# A helical minibinder against ADP-ribosylation factor

The target is a metazoan ADP-ribosylation factor.

Target sequence: MGLYLSKLFEIFSSFGETPARIAMLGLDAAGKTTVLYKIKLNEVVTTIPTIGFNVETVSPIKGLTFTVWDVGGQKKIRNLWRHYYQNCDGLIYVVDSSDRERMDEAREELFDICESDEMTGVPIVVIANKQDLPGALRASDIVQKLELNKLCNRKWYVQAACATTGDGIFESMDNLARLVKEFKREHIR

Starting binder: SEIAIALFKRTMRYYHRIILLELLKMDNPNNKRIRRAASREIRRLERLKARTYRMLMEQLDREQ

Modelled complex:
């Protein structure tokens, strides 16, 4: 859909001189790479080999920088995450809505991220992905399973999505941009 | 530890390079040459990522 590309560009170009630094986290296989693909506006950051592939972040849209990682299982590395959370403006937390067995693990990892001082007040958009799969939990079920109402002193939003079709991705980014703008206003300098 | 931070950063670089190659594959659904080359490089990077991640875990155990 050409409308997605031009609208996403408009949203994120509004951040002006200061690019938004977004952490995109979630358990493995939640669909983070597909979400990244649907976010791009007109340019794949990985244009053919002349650019190289030696980067620490992913920037599929001008004005956005993503730090992407699979969370879960490795409590020992949690202190190392602080090197990637500094100056974080927003969190996208991608969840496989059909994977009920790992929902408790997803909740535990999310709350651990939120305990970090570097993440104080950082807004969260939860992408409840894979809505096309049988048994996918609704967004309201995800709010309950992840216990999002217990997140104090920060704003959050849950968006039902199917990244393979693009459904819900624009809405996720629109809400992210809104919350990030509010956060940046409160974090002057 | 500076050693653990360096291993973590290297592991993250491999992970992000894999993501970029996956995006390249998605952007080239009908170009078999590009897709095969990307898949081969992804497999190589997965092995490197696994190795550096293992080294990271061992380093963190030593620092316990």
């Amino acid at each position: 859909m050409g409308l997605y590309l031009s609208k996403l560009f408009e949203i994120f170009s509004s951040f002006g001189e200061t690019p938004a630094r977004i952490a995109m986290l979630g358990l493995d296989a939640a669909g983070k790479t597909t979400v990244l693909y649907k976010i791009k506006l007109n340019e794949v950051v990985t244009t053919i080999p002349t650019i190289g592939f030696n980067v620490e972040t992913v920037s599929p849209i001008k004005g956005l920088t993503f730090t992407v990682w699979d969370v879960g299982g490795q409590k020992k590395i949690r202190n190392l995450w602080r090197h990637y959370y500094q100056n974080c403006d927003g969190l996208i937390y991608v969840v496989d809505s059909s994977d009920r067995e790992r929902m408790d693990e997803a909740r535990e990892e999310l709350f651990d991220i939120c305990e970090s001082d570097e993440m104080t007040g950082v807004p969260i958009v939860v992408i409840a992905n894979k809505q096309d799969l049988p048994g996918a939990l609704r967004a309201s079920d995800i709010v309950q399973k992840l216990e999002l109402n217990k997140l104090c002193n920060r704003k959050w939003y849950v968006q039902a999505a199917c990244a393979t079709t693009g459904d819900g991705i624009f809405e996720s980014m629109d809400n992210l941009a809104r919350l990030v703008k509010e956060f940046k206003r409160e974090h002057i300098r | 530890s500076e050693i653990a931070i360096a291993l973590f950063k290297r592991t993250m670089r491999y992970y992000h390079r894999i993501i970029l190659l996956e995006l390249l594959k998605m952007d080239n659904p009908n170009n078999k040459r590009i897709r095969r080359a990307a898949s081969r490089e992804i497999r190589r990077l997965e092995r490197l990522k696994a190795r550096t991640y293992r080294m990271l875990m061992e380093q963190l155990d030593r620092e316990q």

All structures and binding outcomes here come from computation, and none has been measured.

## The middle of the binder's first helix

The first candidate makes three substitutions in the binder, His16→Pro, Ser39→Asp and Arg51→Lys, and comes out behind the starting design in the prediction. His16 hydrogen-bonds to the backbone of the target's Glu56 and Val68 and rests against Thr57 and Val58. Pro16 reaches only Val55 and Glu56, and the binder's Tyr15 loses its hydrogen bond to the target's Asp70. Positions 39 and 51 make no lasting contact, so the likely cause is proline, which lacks the backbone NH a helix needs. The starting design remains the incumbent, the best so far.

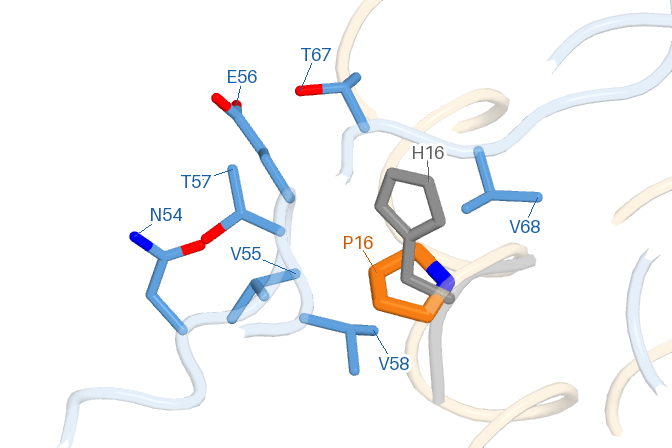
His16→Pro beside the target's Val55, Glu56 and Val68, with the old side chain gray, the new one orange and target residues blue. Throughout, dashed lines are the polar contacts of just the one model drawn; only those that persist from model to model count as bonds in the text.

Tyr15→His, His16→Gly and Leu23→Phe together leave computed binding about level. His15 keeps the target's Trp69 but lets go of Val68 and Asp70, while Gly16 only grazes Val55. Phe23 retains leucine's contacts with the target's Thr33, Leu36 and Tyr37 and adds Lys40. Either that gain offsets the losses, or the lost hydrogen bonds matter little.

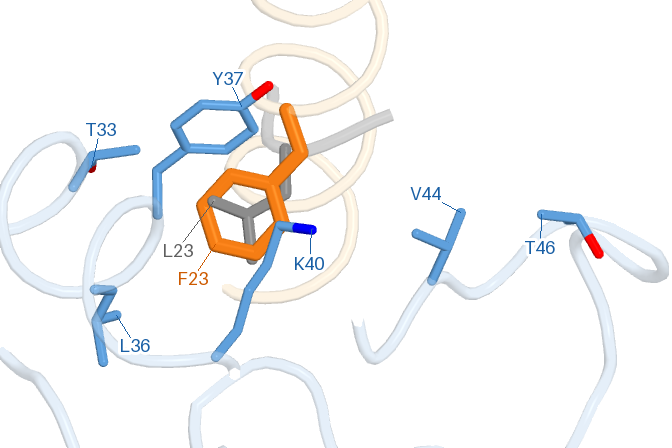
Leu23→Phe with the target's Thr33, Leu36, Tyr37 and Lys40.

With Met12→Tyr, Tyr15→Ile and Leu20→Tyr, the candidate scores far below the incumbent. It cannot be placed reliably on the target, so its contacts are unknown. The original Met12 and Tyr15 both lie against the target's Trp69, and Leu20 brushes Val45, Val55 and Val58. Rigid tyrosine rings may crowd these spots, though no single substitution can be blamed.

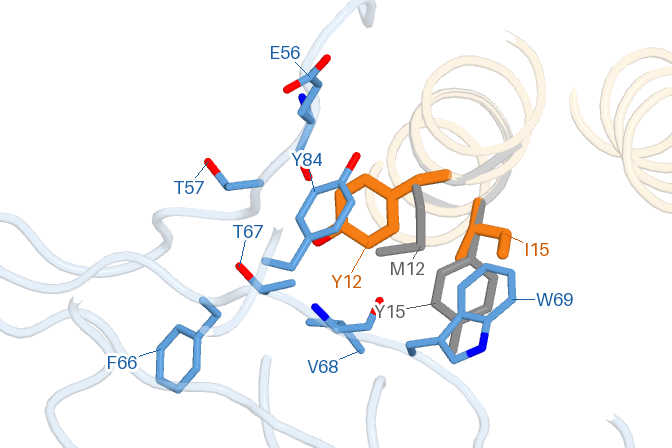
Met12→Tyr and Tyr15→Ile, overlaid on the incumbent's pose, near the target's Val68, Trp69 and Tyr84.

## Around the target's Trp69 and Tyr84

Phe8→Val and Thr11→Val make no appreciable difference to the prediction. Val8 still meets the target's Leu80 and Tyr84, though it no longer reaches Trp81. Val11, similar in shape to threonine, stays against Trp69. This hydrophobic patch apparently does not require a ring at binder position 8.

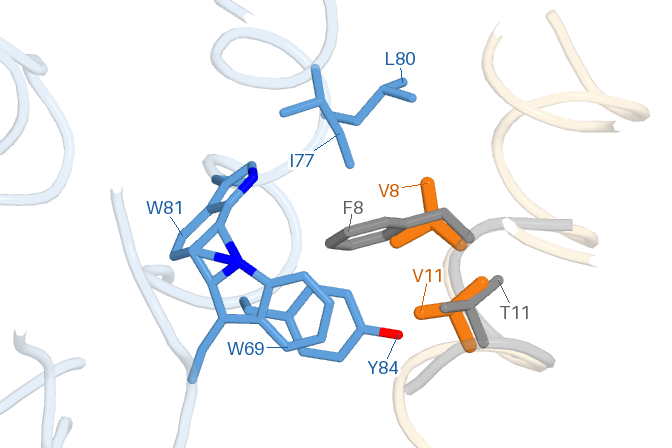
Phe8→Val and Thr11→Val against the target's Trp69, Leu80, Trp81 and Tyr84.

The calculation disfavors the next combination, Met12→Phe, Tyr15→Leu and Leu24→Thr. Phe12 keeps the target's Trp69 and Tyr84 and adds Glu56 and Thr67, while position 24 just skims Ile48 in either form. Leu15 retains only Trp69, giving up Val68 and the hydrogen bond to Asp70. His15 lost the same contacts without a net penalty, so that loss is an incomplete explanation. Swapping flexible methionine for a rigid ring may also cost something.

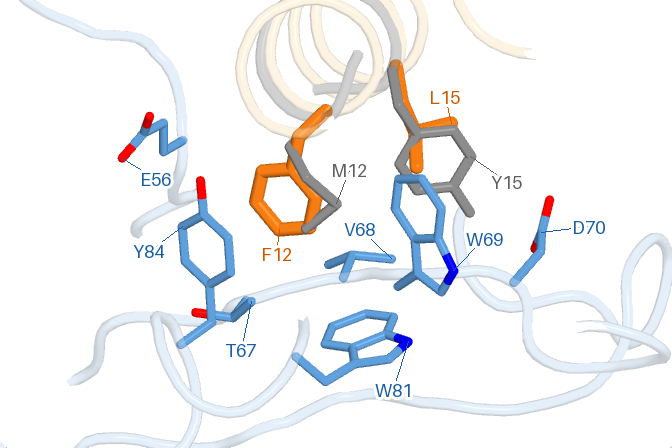
Met12→Phe and Tyr15→Leu near the target's Val68, Trp69, Asp70 and Tyr84.

## Along the first helix, between the target's Tyr37 and His83

Computed binding drops sharply with Leu20→Phe, Leu23→Arg and Asp27→Leu, and no dependable model of the complex emerges. In the incumbent, Leu23 sits against the target's Thr33, Leu36 and Tyr37, and Asp27 hydrogen-bonds to Tyr37. Arginine would bring charge to a largely nonpolar contact, and leucine cannot make that hydrogen bond. Extra bulk at position 20 is another possible cause.

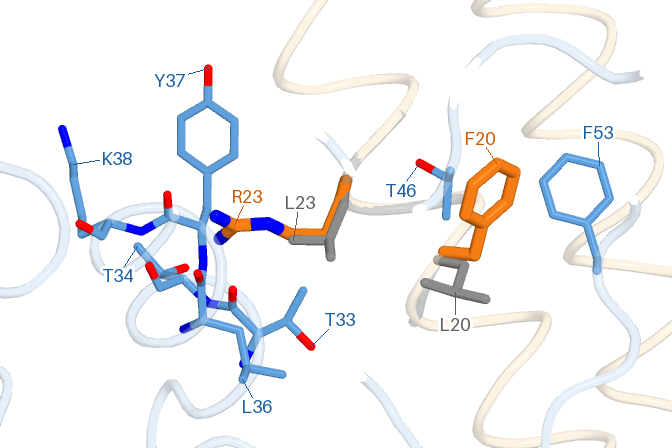
Leu23→Arg and Leu20→Phe, overlaid on the incumbent's pose, near the target's Thr33, Leu36, Tyr37 and Phe53.

A candidate carrying Tyr15→Asn, His16→Pro and Leu20→Gln falls far behind in the prediction. Its position on the target is uncertain. Proline again interrupts the helix, now with polar amides replacing the ring that covered the target's Trp69 and the leucine near its valines. Together these plausibly undermine the center of the interface.

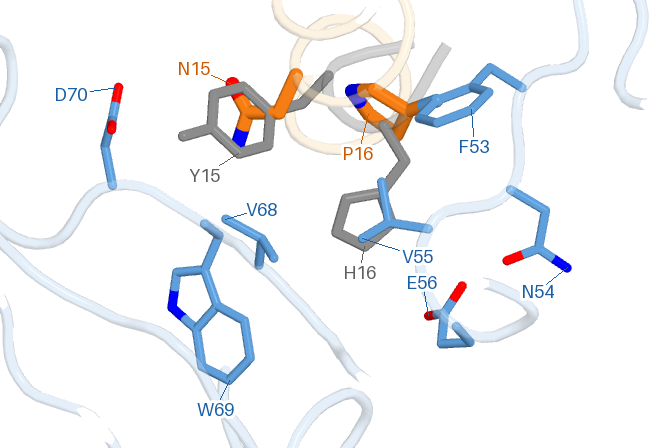
His16→Pro and Tyr15→Asn near the target's Glu56, Val68, Trp69 and Asp70.

After Ile5→Val and Asn30→Glu, the modelled interaction is essentially unchanged. Val5 touches the target's His83 as isoleucine did, and binder position 30, in a loop, has no persistent partner. Elsewhere, the binder's Met12 gains the target's Trp81, while Leu23 loses Thr33 and Asp27 loses its hydrogen bond to Tyr37. That bond alone therefore seems dispensable.

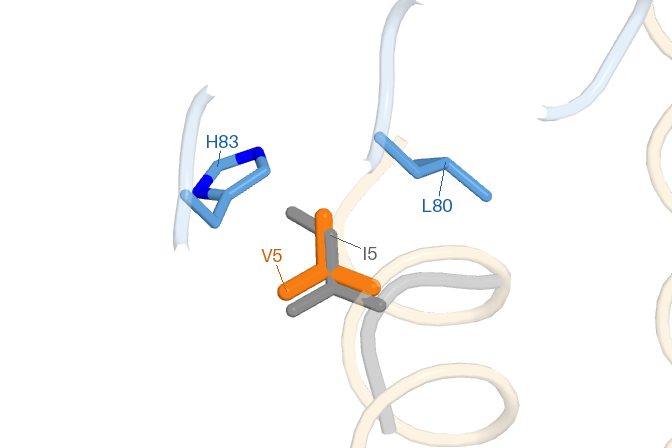
Ile5→Val beside the target's Leu80 and His83.

His16→Ser with Leu56→Ile scores about even with the incumbent. Ser16 hydrogen-bonds to the backbone of the target's Val55 and Glu56 but is too short to keep Thr57, Val58 and Val68. On the binder's second helix, Ile56 only brushes the target's Ile77 and Leu80, where leucine sat firmly. Neither original side chain looks essential.

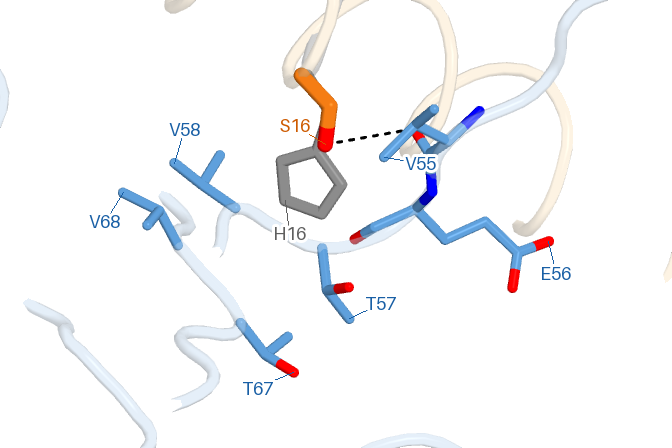
His16→Ser with the target's Val55, Glu56, Val58 and Val68.

The modelled interaction gets much weaker with Phe8→His, Lys9→Glu and Asp27→Tyr. No trustworthy arrangement is found, so explanations rest on the incumbent's contacts. Histidine would bring polarity to the target's Leu80, Trp81 and Tyr84. Glutamate would replace a positive charge near the target's Glu56 with a repelling one, and tyrosine would add bulk beside its Tyr37.

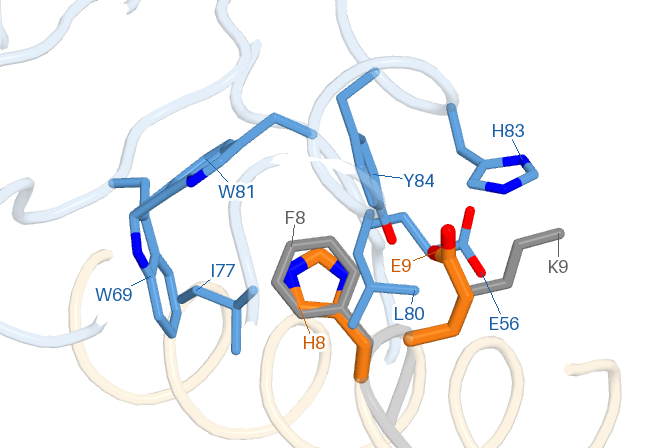
Phe8→His and Lys9→Glu, overlaid on the incumbent's pose, near the target's Glu56, Leu80, Trp81 and Tyr84.

Leu21→Phe paired with Glu22→Pro is strongly disfavored by the calculation, which leaves the binding geometry unresolved. The original Leu21 leans on the target's Phe53, and Glu22 is only lightly in touch with Thr33. With so little contact to lose at position 22, distortion of the helix by proline is a reasonable guess, although the larger ring at 21 could contribute.

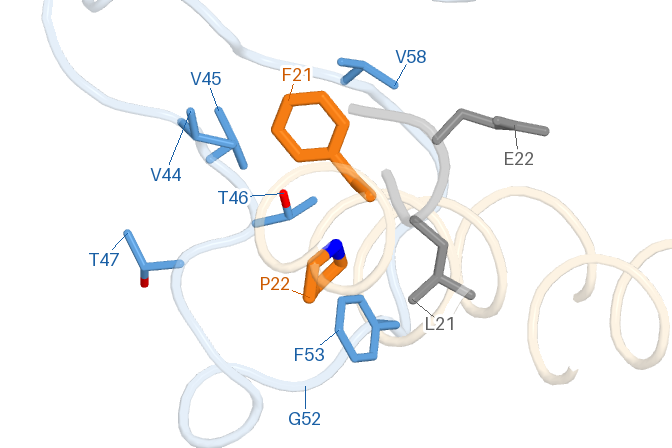
Leu21→Phe and Glu22→Pro, overlaid on the incumbent's pose, near the target's Val45, Gly52 and Phe53.

For His16→Ala and Leu23→Phe, computed binding holds steady. Ala16 gives up histidine's hydrogen bonds and only grazes the target's Val55. Phe23 meets the same Thr33, Leu36 and Tyr37 as leucine, and the binder's Glu22 settles against Thr33. Glycine, serine and alanine have now all been tolerated at position 16, suggesting that histidine contributes less than its contacts imply.

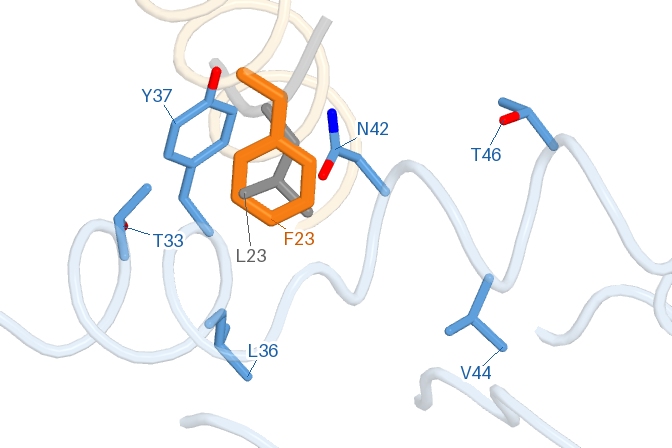
Leu23→Phe beside the target's Thr33, Leu36 and Tyr37.

## The second helix and its neighbors on the first

Phe8→Met, Tyr53→Ser and Met57→Ala send computed binding down. Met8 preserves the contacts with the target's Leu80, Trp81 and Tyr84, so the visible losses lie on the second helix. Ser53 cannot hold the target's Gln74 as tyrosine did, and Ala57 leaves Ile77 and merely skims Gln74. Shortening both side chains probably removes useful support.

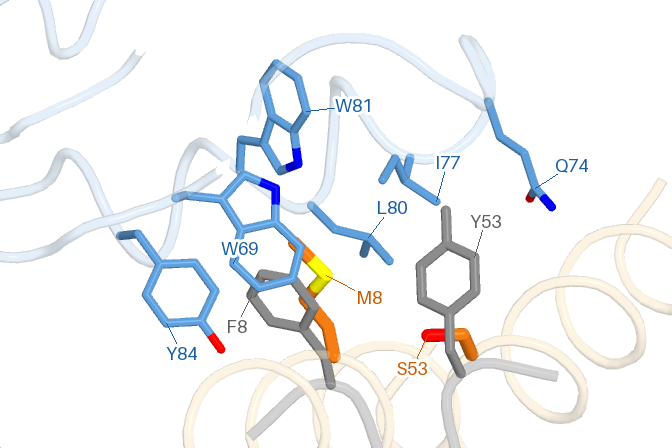
Phe8→Met and Tyr53→Ser near the target's Gln74, Ile77, Leu80 and Trp81.

The candidate with Met12→Pro, Leu20→Val and Asp61→Glu lands well below the incumbent in the prediction, without a credible docked structure. Glutamate could in principle keep aspartate's salt bridge to the target's Lys76. Proline is more suspect, since it both strains the helix and removes the methionine lying against the target's Trp69 and Tyr84. An effect of Val20 cannot be excluded.

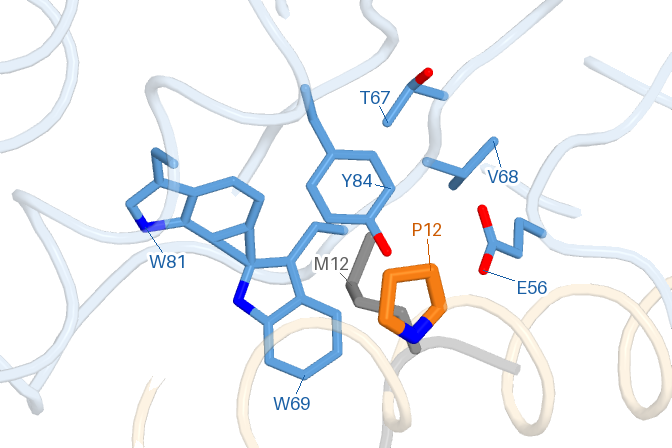
Met12→Pro, overlaid on the incumbent's pose, near the target's Trp69, Trp81 and Tyr84.

## The face of the first helix, from the target's Leu80 to its Lys40

Ile5→Ala, His16→Val and Leu23→Phe come out far ahead in the prediction, and this candidate becomes the incumbent. Ala5 leaves the target's His83 and just brushes Leu80. Val16 makes no hydrogen bonds but fits against the target's Glu56, Thr57 and Val58, while Phe23 adds Lys40 to leucine's contacts. The binder's Ile19 also gains the target's Val58, and Lys9 forms a salt bridge with Glu56.

Phe23 brought no net gain alongside Gly16 or Ala16. A compact hydrophobic valine may therefore be what seats the helix better, but Ala5 arrives with it and the credit cannot be separated.

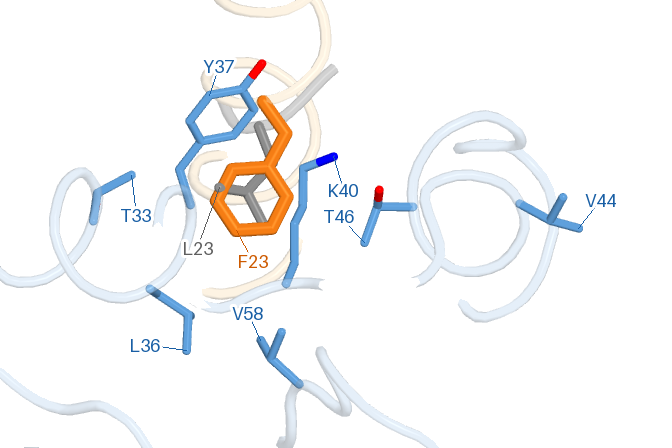
Leu23→Phe among the target's Thr33, Leu36, Tyr37 and Lys40.

Adding Phe8→Leu and Leu24→Ile to this new incumbent makes the modelled interaction stronger, and both substitutions are carried forward. Phe8 had been touching the target's Trp69, Leu80, Trp81 and Tyr84. Leu8 keeps all but Trp81, which the binder's Met12 picks up. The binder's Ala4 gains the target's Leu80 and Val16 gains Val55, although the Lys9 salt bridge and the contact between Leu56 and Leu80 disappear. Position 24 has no stable partner either way, so the smaller leucine may be letting the helix settle closer, though it is not tested alone.

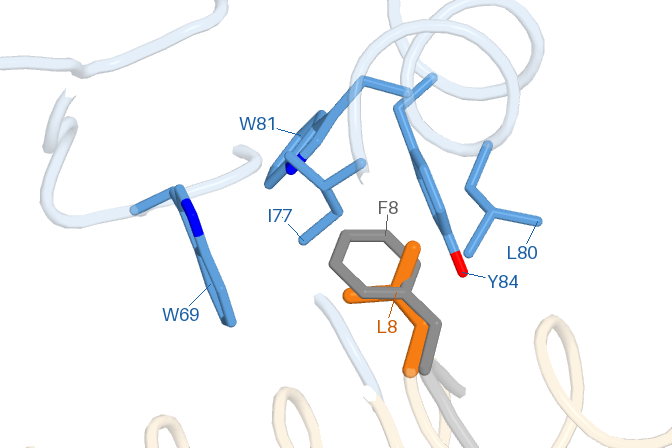
Phe8→Leu against the target's Trp69, Leu80, Trp81 and Tyr84.

With Arg17→Asn and Asp27→Trp, computed binding goes down steeply. Arg17 had hydrogen-bonded to the target's Asn54, whereas Asn17 bonds to the backbone of Phe53 and rests against that residue. Asp27 had a hydrogen bond to the target's Tyr37 and a salt bridge to Lys40, both of which Trp27 abandons for Asn42 and Glu43. The binder's Val16 also loses the target's Val58. A large neutral ring seems a poor exchange for a small acid here, though Asn17 may share the cost.

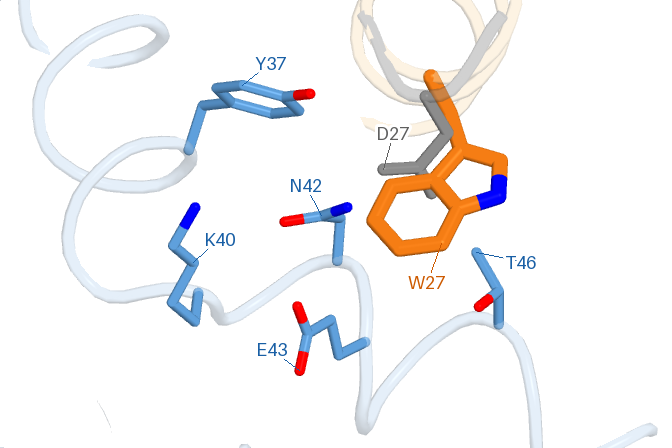
Asp27→Trp near the target's Tyr37, Lys40, Asn42 and Glu43.

Tyr15→Pro and Leu20→Lys score far below the incumbent. The binder shifts on the target, and Pro15 keeps none of tyrosine's contacts with Val68, Trp69 and Asp70. Position 20 has no regular partner before or after. The binder's Ala4, Lys9 and Thr11 lose the target's Leu80, Glu56 and Trp69, respectively, consistent with proline disturbing the helix well beyond its own position.

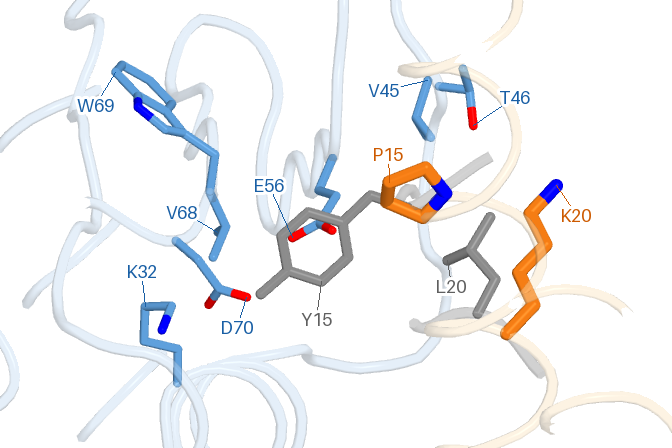
Tyr15→Pro and Leu20→Lys near the target's Val45, Val68, Trp69 and Asp70.

## The whole interface

The best design carries Ile5→Ala, Phe8→Leu, His16→Val, Leu23→Phe and Leu24→Ile. It scores far above the starting binder, with a confidently predicted interface.

Final binder: SEIAAALLKRTMRYYVRIILLEFIKMDNPNNKRIRRAASREIRRLERLKARTYRMLMEQLDREQ

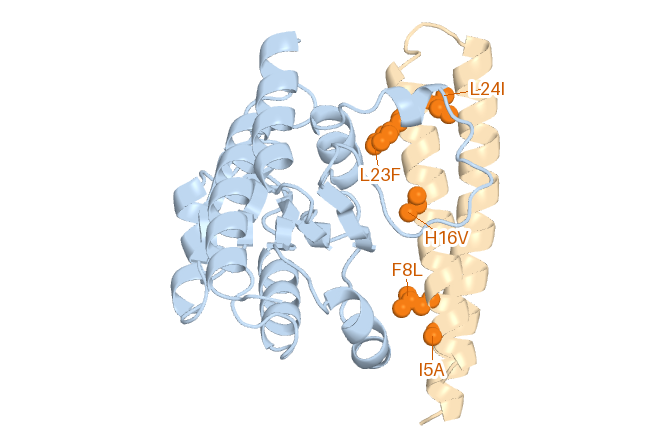
The final complex, with the target pale blue, the binder pale orange and the side chains that differ from the start as orange spheres.

The predictions favor an unbroken first helix with a mostly hydrophobic face. Leucine at binder position 8 and flexible methionine at 12 cover the target's patch of Trp69, Leu80, Trp81 and Tyr84. Tyr15 lies on Trp69 and hydrogen-bonds to Asp70. Compact nonpolar residues, Val16 and Ile19, meet the target's Val58, and a large one, Phe23, meets Leu36 and Tyr37.

Around this core, the favored design pairs the binder's Arg13, Asp27 and Asp61 with the target's oppositely charged Glu56, Lys40 and Lys76, and Arg17 with Asn54. On the second helix, it keeps substantial side chains at 53, 56, 57 and 60 against the target's Trp69, Ile77 and Leu80.

The calculation consistently disfavors candidates with proline in the first helix, a ring at position 12, a bulky replacement for Asp27, or any replacement for Leu20, despite that residue's scant contact. Each of these came with other substitutions, so they are patterns to avoid whose individual costs remain uncertain.